Biochemist: Our target is an NlpC/P60 domain-containing protein, or possibly just one domain of it.

Target sequence: MKYDDLLNVPFKKFGRDKSGFDCYGVVMECCKRAGTPLKDLYGGIVDLPAESVNDYISGGLNVRQIEEPKIGALIYSIYHGNTHVGYIVERGKVLHATMDKGVKISPLAVMKPIAYYEVINESDTL

The binder is a nanobody, starting as: QVQLQESGGGLVQAGESLRLSCAASGGAFKHMVAGWFRQAPGKEREFVASISWNGLGSYAMDFVKGRFTISRDNSKNTLYLQMNSLKPEDTAVYYCAASAYIFGGSEEELYDYWGQGTQVTVSS

Modelled complex:
Amino acid sequence: MKYDDLLNVPFKKFGRDKSGFDCYGVVMECCKRAGTPLKDLYGGIVDLPAESVNDYISGGLNVRQIEEPKIGALIYSIYHGNTHVGYIVERGKVLHATMDKGVKISPLAVMKPIAYYEVINESDTL
Amino acid sequence: QVQLQESGGGLVQAGESLRLSCAASGGAFKHMVAGWFRQAPGKEREFVASISWNGLGSYAMDFVKGRFTISRDNSKNTLYLQMNSLKPEDTAVYYCAASAYIFGGSEEELYDYWGQGTQVTVSS
Repeated sequence: MKYDDLLNVPFKKFGRDKSGFDCYGVVMECCKRAGTPLKDLYGGIVDLPAESVNDYISGGLNVRQIEEPKIGALIYSIYHGNTHVGYIVERGKVLHATMDKGVKISPLAVMKPIAYYEVINESDTL
Repeated sequence: QVQLQESGGGLVQAGESLRLSCAASGGAFKHMVAGWFRQAPGKEREFVASISWNGLGSYAMDFVKGRFTISRDNSKNTLYLQMNSLKPEDTAVYYCAASAYIFGGSEEELYDYWGQGTQVTVSS
């Protein structure tokens, strides 16, 4: 999918459009453009207790954890002390929103991913 | 809605240890990112450490790394800061903070709930 127009969009807590994205919002935009819309954590039914970040994401969202990175996968990491998500836009490249630089590309290896996810059909999550 | 109350501050000698506690009211705390901030006299409040809602991810600033450990016990609705090898420059009011915004951590502006603070004074 095309993402060049997302670069340098400023960070905005709960941001969901080009006036500002947070890390989850820009991942949602990437998923939408890729034709596999991701449910919004804060606009859906995702207010469930969870035992881990992986459980929280998997239990309330239309995603499945996967073993290997691939283009179109989501990553979970800790980035500058924050729970953080990003989208693999190209081999070894992650698109993510940061507070200091807005939306940018970082090398996958630098992100030190804890887990990977792929978006799945909504009917499989209800 | 969460209310936060710090305790465990006091006067100690350089090299000693303290453990701060933050008691949270409300069942929502176990779903929140939590952190510690501090404000020394005449300085702006600064981030010290944060921990994810489930306790599995944590981060501390370099100036306290190896000396301070953040932890939480969700069964007790409590956040902790273990402070070892204390230095006079650690003297500050320490604040507990929390947010339902799970992607928060080091940025003060992303925290919604704050305690009143507890004084830590480290004498040389």

Where does it sit?

Structural biologist: On a site that includes target Lys13, Phe14, Asp22 to Tyr24, Leu41, Tyr42, His80 to Val85, and Met99, reached mostly by the nanobody's CDR3 loop. All structures and outcomes here are computed predictions about the interface, not measurements. Numbering runs sequentially along each chain, without an antibody scheme.

Biochemist: The first design changes CDR3 tyrosine 101 to phenylalanine. The tyrosine lies against target Lys13, Phe14 and Asp22, hydrogen-bonding to the aspartate. Is binding up, down or flat?

Structural biologist: Far down, in the prediction. The nanobody cannot be placed reliably, so there are no new contacts to read. Phenylalanine lacks only the hydroxyl, which suggests the bond to Asp22 matters. The starting design remains the parent sequence, the best so far on which edits are made.

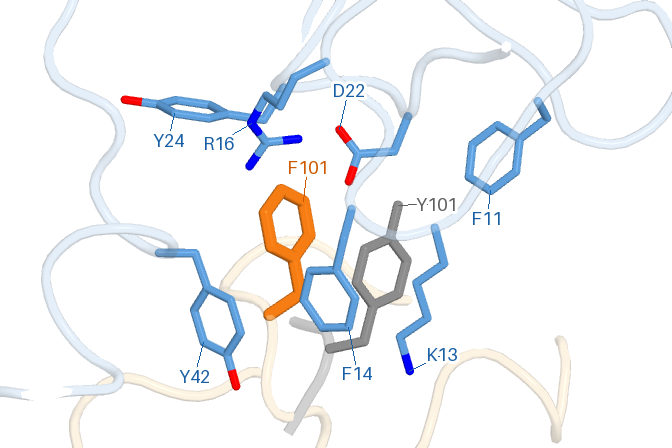
Tyrosine 101 to phenylalanine, with the old side chain gray, the new one orange, and target residues including Lys13, Phe14 and Asp22 blue. Dashes in these pictures mark polar contacts in a single prediction; only those that persist from model to model count as bonds in the text.

Biochemist: Take phenylalanine 29 to isoleucine, in CDR1, where the ring has no lasting target contact. What is expected relative to the parent sequence?

Structural biologist: Likely improved binding, and the edit is carried forward. Ile29 makes no steady contact either, but target Asn82 gains a hydrogen bond from binder Ser106 and loses that from binder Glu107. The effect is presumably indirect, perhaps through how the loops settle.

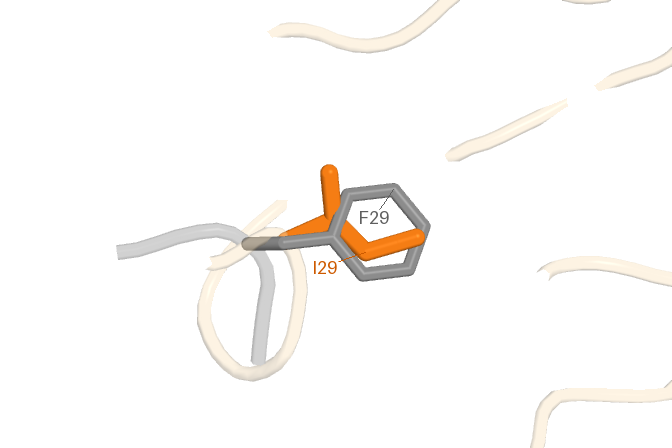
Phenylalanine 29 to isoleucine, with no target residue near enough to draw.

Biochemist: How would you describe the impact of leucine 56 to valine with phenylalanine 103 to tyrosine? Leu56, in CDR2, has no consistent contact, while Phe103, in CDR3, nestles among target Cys23, Tyr24, Leu41, Tyr42, Thr83 and Val85.

Structural biologist: Negative, most likely, for predicted binding. The nanobody shifts, Val56 grazes target Tyr76, and Tyr103 loses Leu41. Binder Ser106 also loses its packing with target Gly81 and side-chain bond to Asn82. A hydroxyl may suit that largely hydrophobic pocket poorly, though either edit could be responsible.

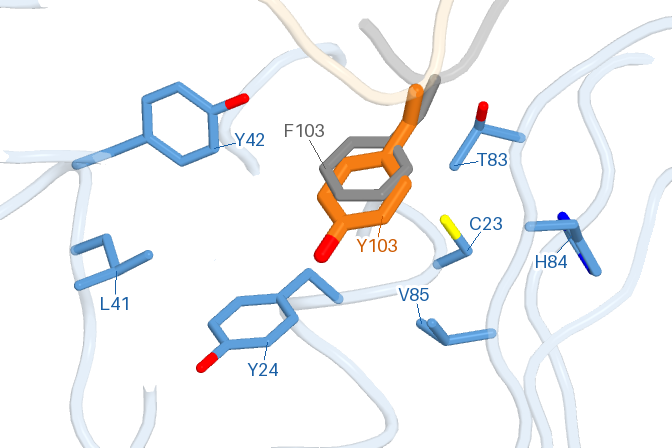
Phenylalanine 103 to tyrosine, among target Cys23, Tyr24, Leu41, Tyr42 and Val85.

Biochemist: In CDR3, Ser106 touches target Gly81 and hydrogen-bonds to Asn82 and the His80 backbone. Up, down or flat after serine 106 to glycine?

Structural biologist: Down, as modelled. Gly106 makes backbone hydrogen bonds with Gly81 and Asn82, and binder Ser50 gains a bond to Gly81. These apparently fail to offset the missing hydroxyl or glycine's extra flexibility.

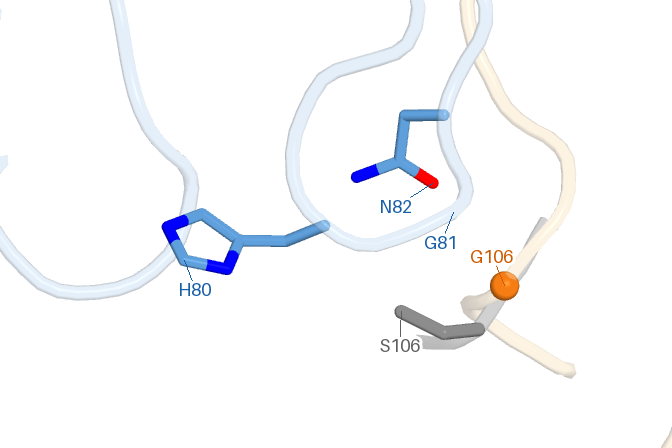
Serine 106 to glycine, beside target His80, Gly81 and Asn82.

Biochemist: What do you expect from isoleucine 102 to threonine? This CDR3 side chain rests on target Leu41, while its backbone hydrogen-bonds to Tyr42.

Structural biologist: Binding is predicted to be greatly impaired relative to the parent sequence, and no dependable placement emerges. Threonine keeps the branched shape but is smaller and polar, so it probably makes a poor partner for leucine.

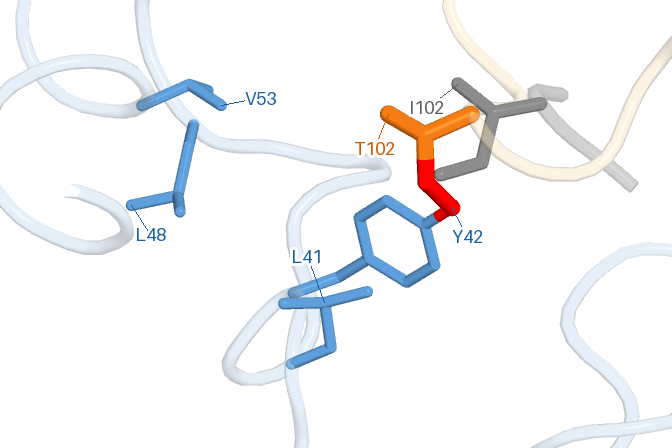
Isoleucine 102 to threonine, near target Leu41, Tyr42, Leu48 and Val53.

Biochemist: What is the impact of tyrosine 59 to tryptophan with glycine 104 to serine? Tyr59, in CDR2, leans on target Gly81, and Gly104, in CDR3, pairs backbone to backbone with target Thr83.

Structural biologist: Negligible, the prediction suggests, so neither edit is kept. Trp59 reaches target Ile78 as well as Gly81, while Ser104 only brushes Asn82 and Thr83. Added packing might balance a lost hydrogen bond, or both edits might matter little.

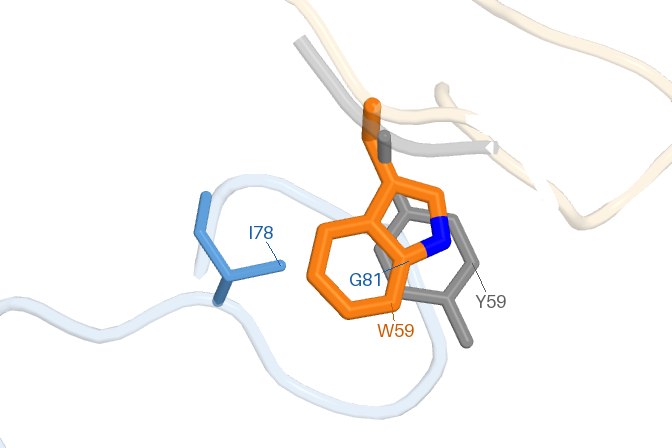
Tyrosine 59 to tryptophan, with target Ile78 and Gly81.

Biochemist: Now glycine 104 to asparagine with leucine 110 to aspartate. Gly104 has that Thr83 bond, and Leu110, also in CDR3, contacts target Phe11, Lys13 and Met99, with a backbone bond to the lysine. Which way does binding go?

Structural biologist: Sharply down in the prediction, with no trustworthy arrangement of the complex. Aspartate would put charge against a greasy patch, and asparagine may crowd the loop, but this design cannot separate those explanations.

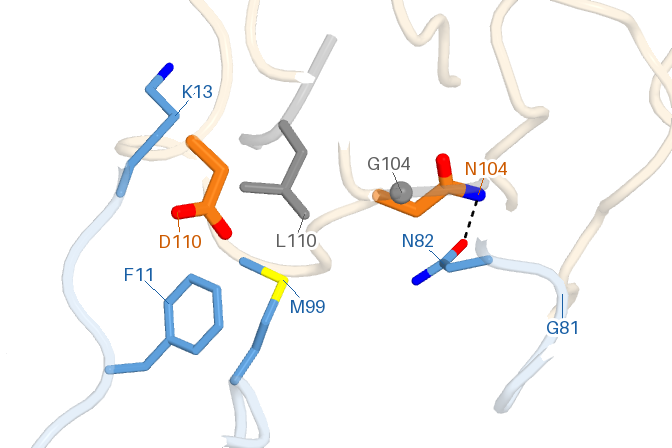
Glycine 104 to asparagine and leucine 110 to aspartate, with target Phe11, Lys13, Gly81, Asn82 and Met99.

Biochemist: Give me the expected outcome of tyrosine 101 to aspartate, replacing the ring beside target Lys13, Phe14 and Asp22.

Structural biologist: Likely much impaired against the parent sequence, and the modelled position is uncertain. Although aspartate could in principle pair with Lys13, it gives up the ring's packing and may repel Asp22.

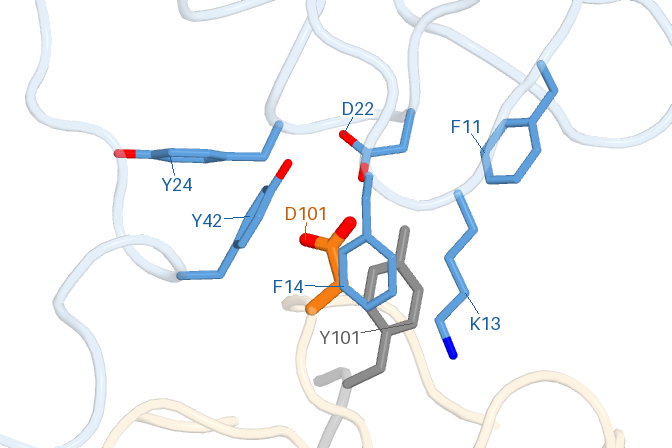
Tyrosine 101 to aspartate, near target Lys13, Phe14 and Asp22.

Biochemist: How would you describe glycine 57 to phenylalanine with serine 106 to threonine? Gly57, in CDR2, has no regular partner, and Ser106 engages target His80, Gly81 and Asn82.

Structural biologist: Positive, most likely, for computed binding, and both edits join Ile29 in the parent sequence. Phe57 lies against target Ile78 and Ile114. Thr106 keeps Gly81 and Asn82 but drops the His80 bond, and binder Glu107 regains its bond to Asn82. Covering those hydrophobic isoleucines is a plausible reason, although neither edit is seen alone.

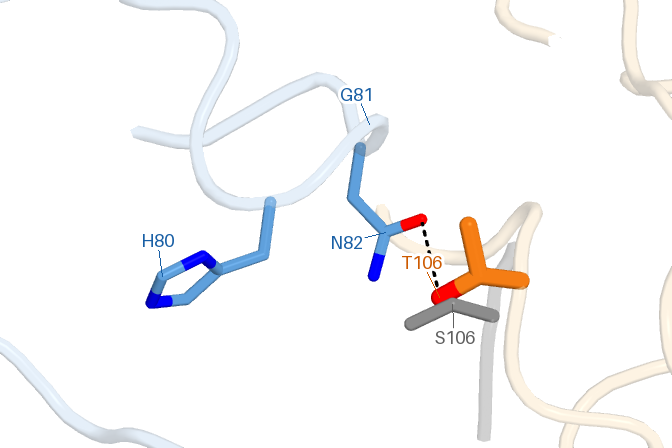
Serine 106 to threonine, beside target His80, Gly81 and Asn82.

Biochemist: Consider isoleucine 102 to tryptophan, where the isoleucine touches target Leu41 and bonds through its backbone to Tyr42. Up, down or flat?

Structural biologist: Predicted to be far down. Trp102 retains those contacts, reaches target Ile57 and adds a backbone bond to Thr83. Elsewhere, binder Phe57 gains target Tyr76, but binder His31 and Leu110 lose target Ala50 and Phe11 respectively, and binder Thr106 loses its side-chain bond to Asn82. The bulky ring may unsettle the surrounding interface.

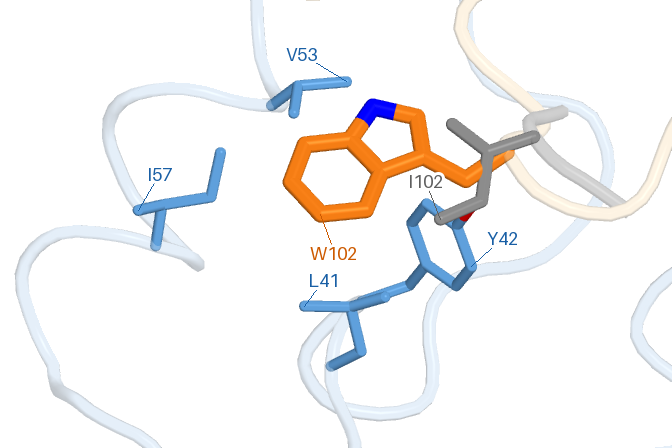
Isoleucine 102 to tryptophan, with target Leu41, Tyr42, Val53 and Ile57.

Biochemist: What is expected from isoleucine 102 to proline with glycine 104 to methionine? Ile102 has those Leu41 and Tyr42 contacts, while Gly104 now only skims target Asn82 and Thr83.

Structural biologist: Severely impaired binding is the prediction. The nanobody moves, with Pro102 against target Phe14 and Tyr42, Met104 touching and hydrogen-bonding to Thr83, and binder Tyr59 meeting target His80. Binder His31 and Met32 lose their hold on the target helix carrying Ala50 and Asn54. Proline restricts the backbone and methionine adds bulk, so either could reshape CDR3.

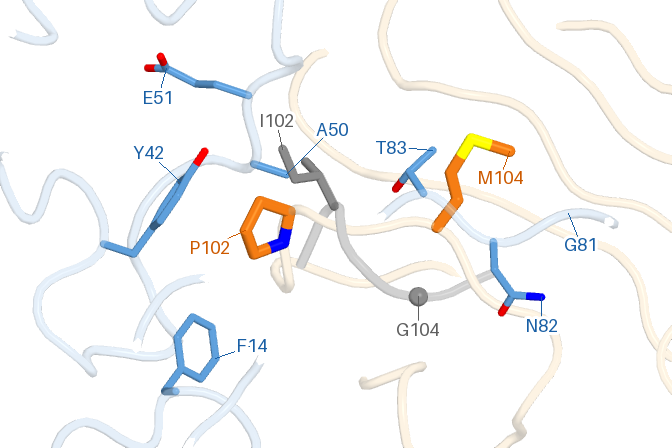
Isoleucine 102 to proline and glycine 104 to methionine, with target Phe14, Tyr42, Ala50 and Thr83.

Biochemist: And the impact of isoleucine 102 to proline with leucine 110 to phenylalanine? The old side chains meet target Leu41 and the patch of Phe11, Lys13 and Met99, respectively.

Structural biologist: Strongly negative, by the prediction, which finds no convincing fit. Proline removes the backbone amide hydrogen and phenylalanine may be too large for its patch, but their shares are unknown.

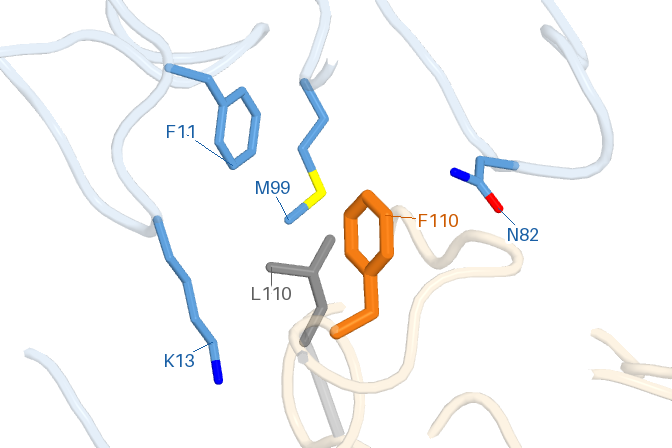
Leucine 110 to phenylalanine, laid onto the earlier design's pose, near target Phe11, Lys13 and Met99.

Biochemist: In CDR3, Gly105 hydrogen-bonds through its backbone to target Asn82. Does glycine 105 to glutamine send binding up or down, or leave it flat?

Structural biologist: Far down, as computed. Gln105 keeps that bond, presses against Asn82 and Thr83, and hydrogen-bonds to Thr83. Yet binder Met32, Trp53 and Phe57 lose target Ala50, Ile57 and Ile114, respectively. Making room for glutamine seems to cost hydrophobic contact in the other loops.

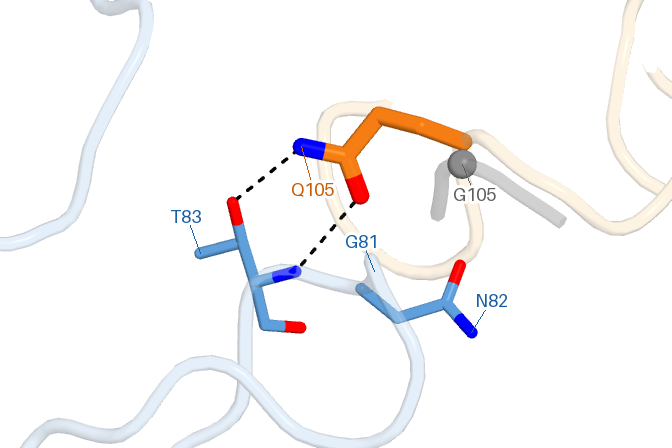
Glycine 105 to glutamine, beside target Gly81, Asn82 and Thr83.

Biochemist: Leu56 still has no persistent target contact. How should leucine 56 to arginine compare with the parent sequence?

Structural biologist: Likely impaired, in the prediction. Arg56 finds no stable partner either. Binder Phe57 gains target Tyr76, while binder His31 and Leu110 lose target Ala50 and Phe11. That points to an indirect effect, whose cause the contacts don't reveal.

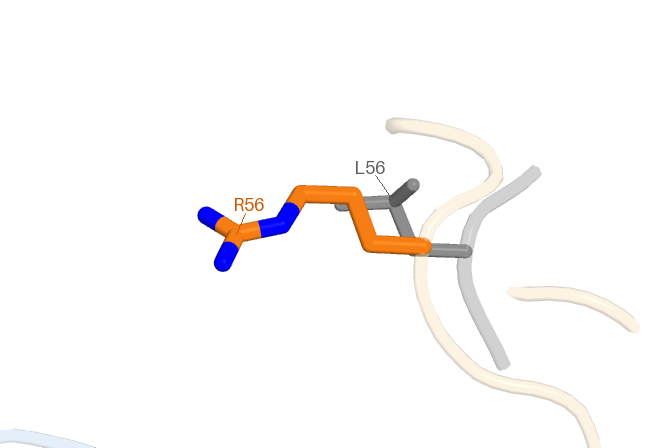
Leucine 56 to arginine, with no target residue within drawing distance.

Biochemist: How would you describe glycine 104 to methionine alone, where glycine lightly touches target Asn82 and Thr83?

Structural biologist: Very negative, most likely, for modelled binding, with no reliable placement. Since serine appears tolerated in an earlier paired design, I suspect there is room for only a small residue.

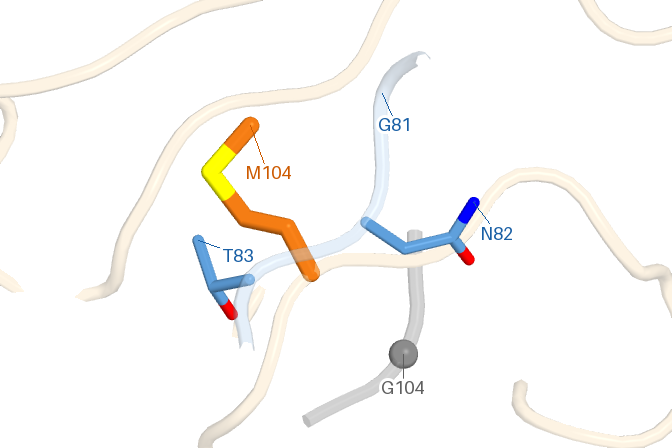
Glycine 104 to methionine, near target Gly81, Asn82 and Thr83.

Biochemist: Binder Tyr101 now touches target Tyr42 as well as Lys13, Phe14 and its hydrogen-bond partner Asp22. Up, down or flat for tyrosine 101 to isoleucine?

Structural biologist: Steeply down is the expectation, and the complex is too uncertain to interpret. Isoleucine offers neither ring nor hydroxyl, so hydrophobicity alone appears insufficient.

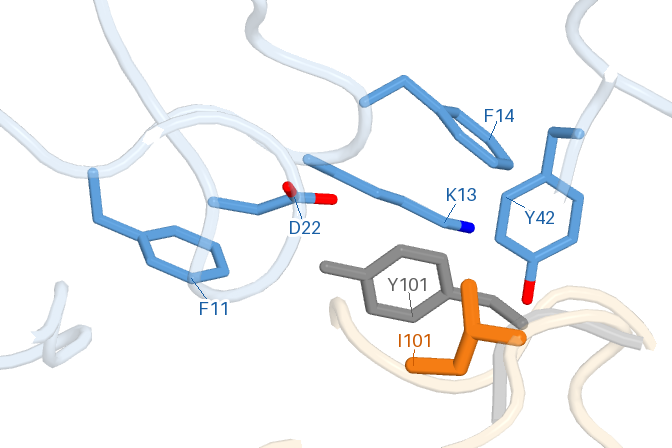
Tyrosine 101 to isoleucine, overlaid on the earlier design's pose, with target Lys13, Phe14, Asp22 and Tyr42.

Biochemist: Starting from those same contacts, what do you expect of tyrosine 101 to proline?

Structural biologist: Predicted binding is heavily impaired relative to the parent sequence, with no credible orientation. Proline cannot supply the hydroxyl for target Asp22 and may also distort the loop.

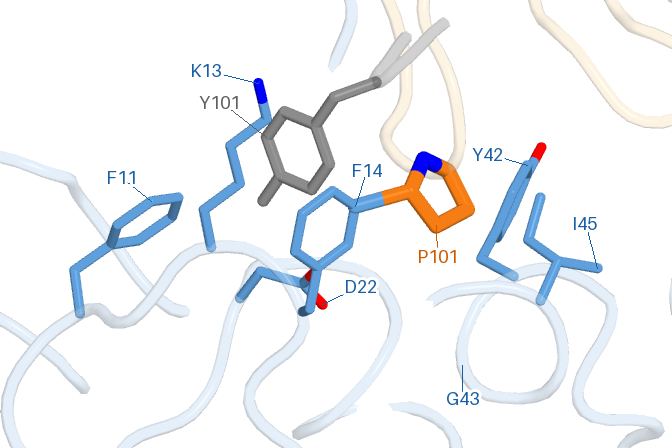
Tyrosine 101 to proline, near target Lys13, Phe14, Asp22 and Tyr42.

Biochemist: Which design comes out best overall?

Structural biologist: The one carrying phenylalanine 29 to isoleucine, glycine 57 to phenylalanine and serine 106 to threonine. It is predicted to bind far better than the start, with moderate confidence in its interface.

Its sequence is: QVQLQESGGGLVQAGESLRLSCAASGGAIKHMVAGWFRQAPGKEREFVASISWNGLFSYAMDFVKGRFTISRDNSKNTLYLQMNSLKPEDTAVYYCAASAYIFGGTEEELYDYWGQGTQVTVSS

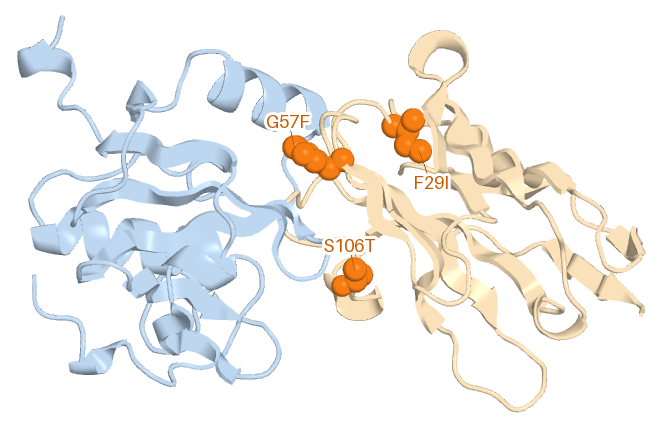
The whole final complex, with the target pale blue, the binder pale orange, and side chains that differ from the start as orange spheres.

Biochemist: So what does this target want from a binder?

Structural biologist: The predictions favor an interface built around CDR3. They prefer tyrosine at 101, with its hydroxyl on target Asp22, a medium-sized hydrophobic isoleucine at 102 against target Leu41, and probably phenylalanine at 103 in the pocket by target Tyr24 and Val85. They favor a small residue at 104, glycine at 105, and a small hydroxyl side chain at 106 for target Asn82. The best design also keeps Leu110 against target Phe11 and Met99, and a salt bridge from Asp112 to target Lys13, though neither is tested alone.

Outside CDR3, they favor isoleucine at 29 and, at least alongside Thr106, phenylalanine at 57 over target Ile78 and Ile114. They disfavor replacing Tyr101, threonine or tryptophan at 102, the designs with proline there, long side chains at 104 or 105, and arginine at 56. Above all, they discourage gaining local contacts at the expense of packing across the other loops.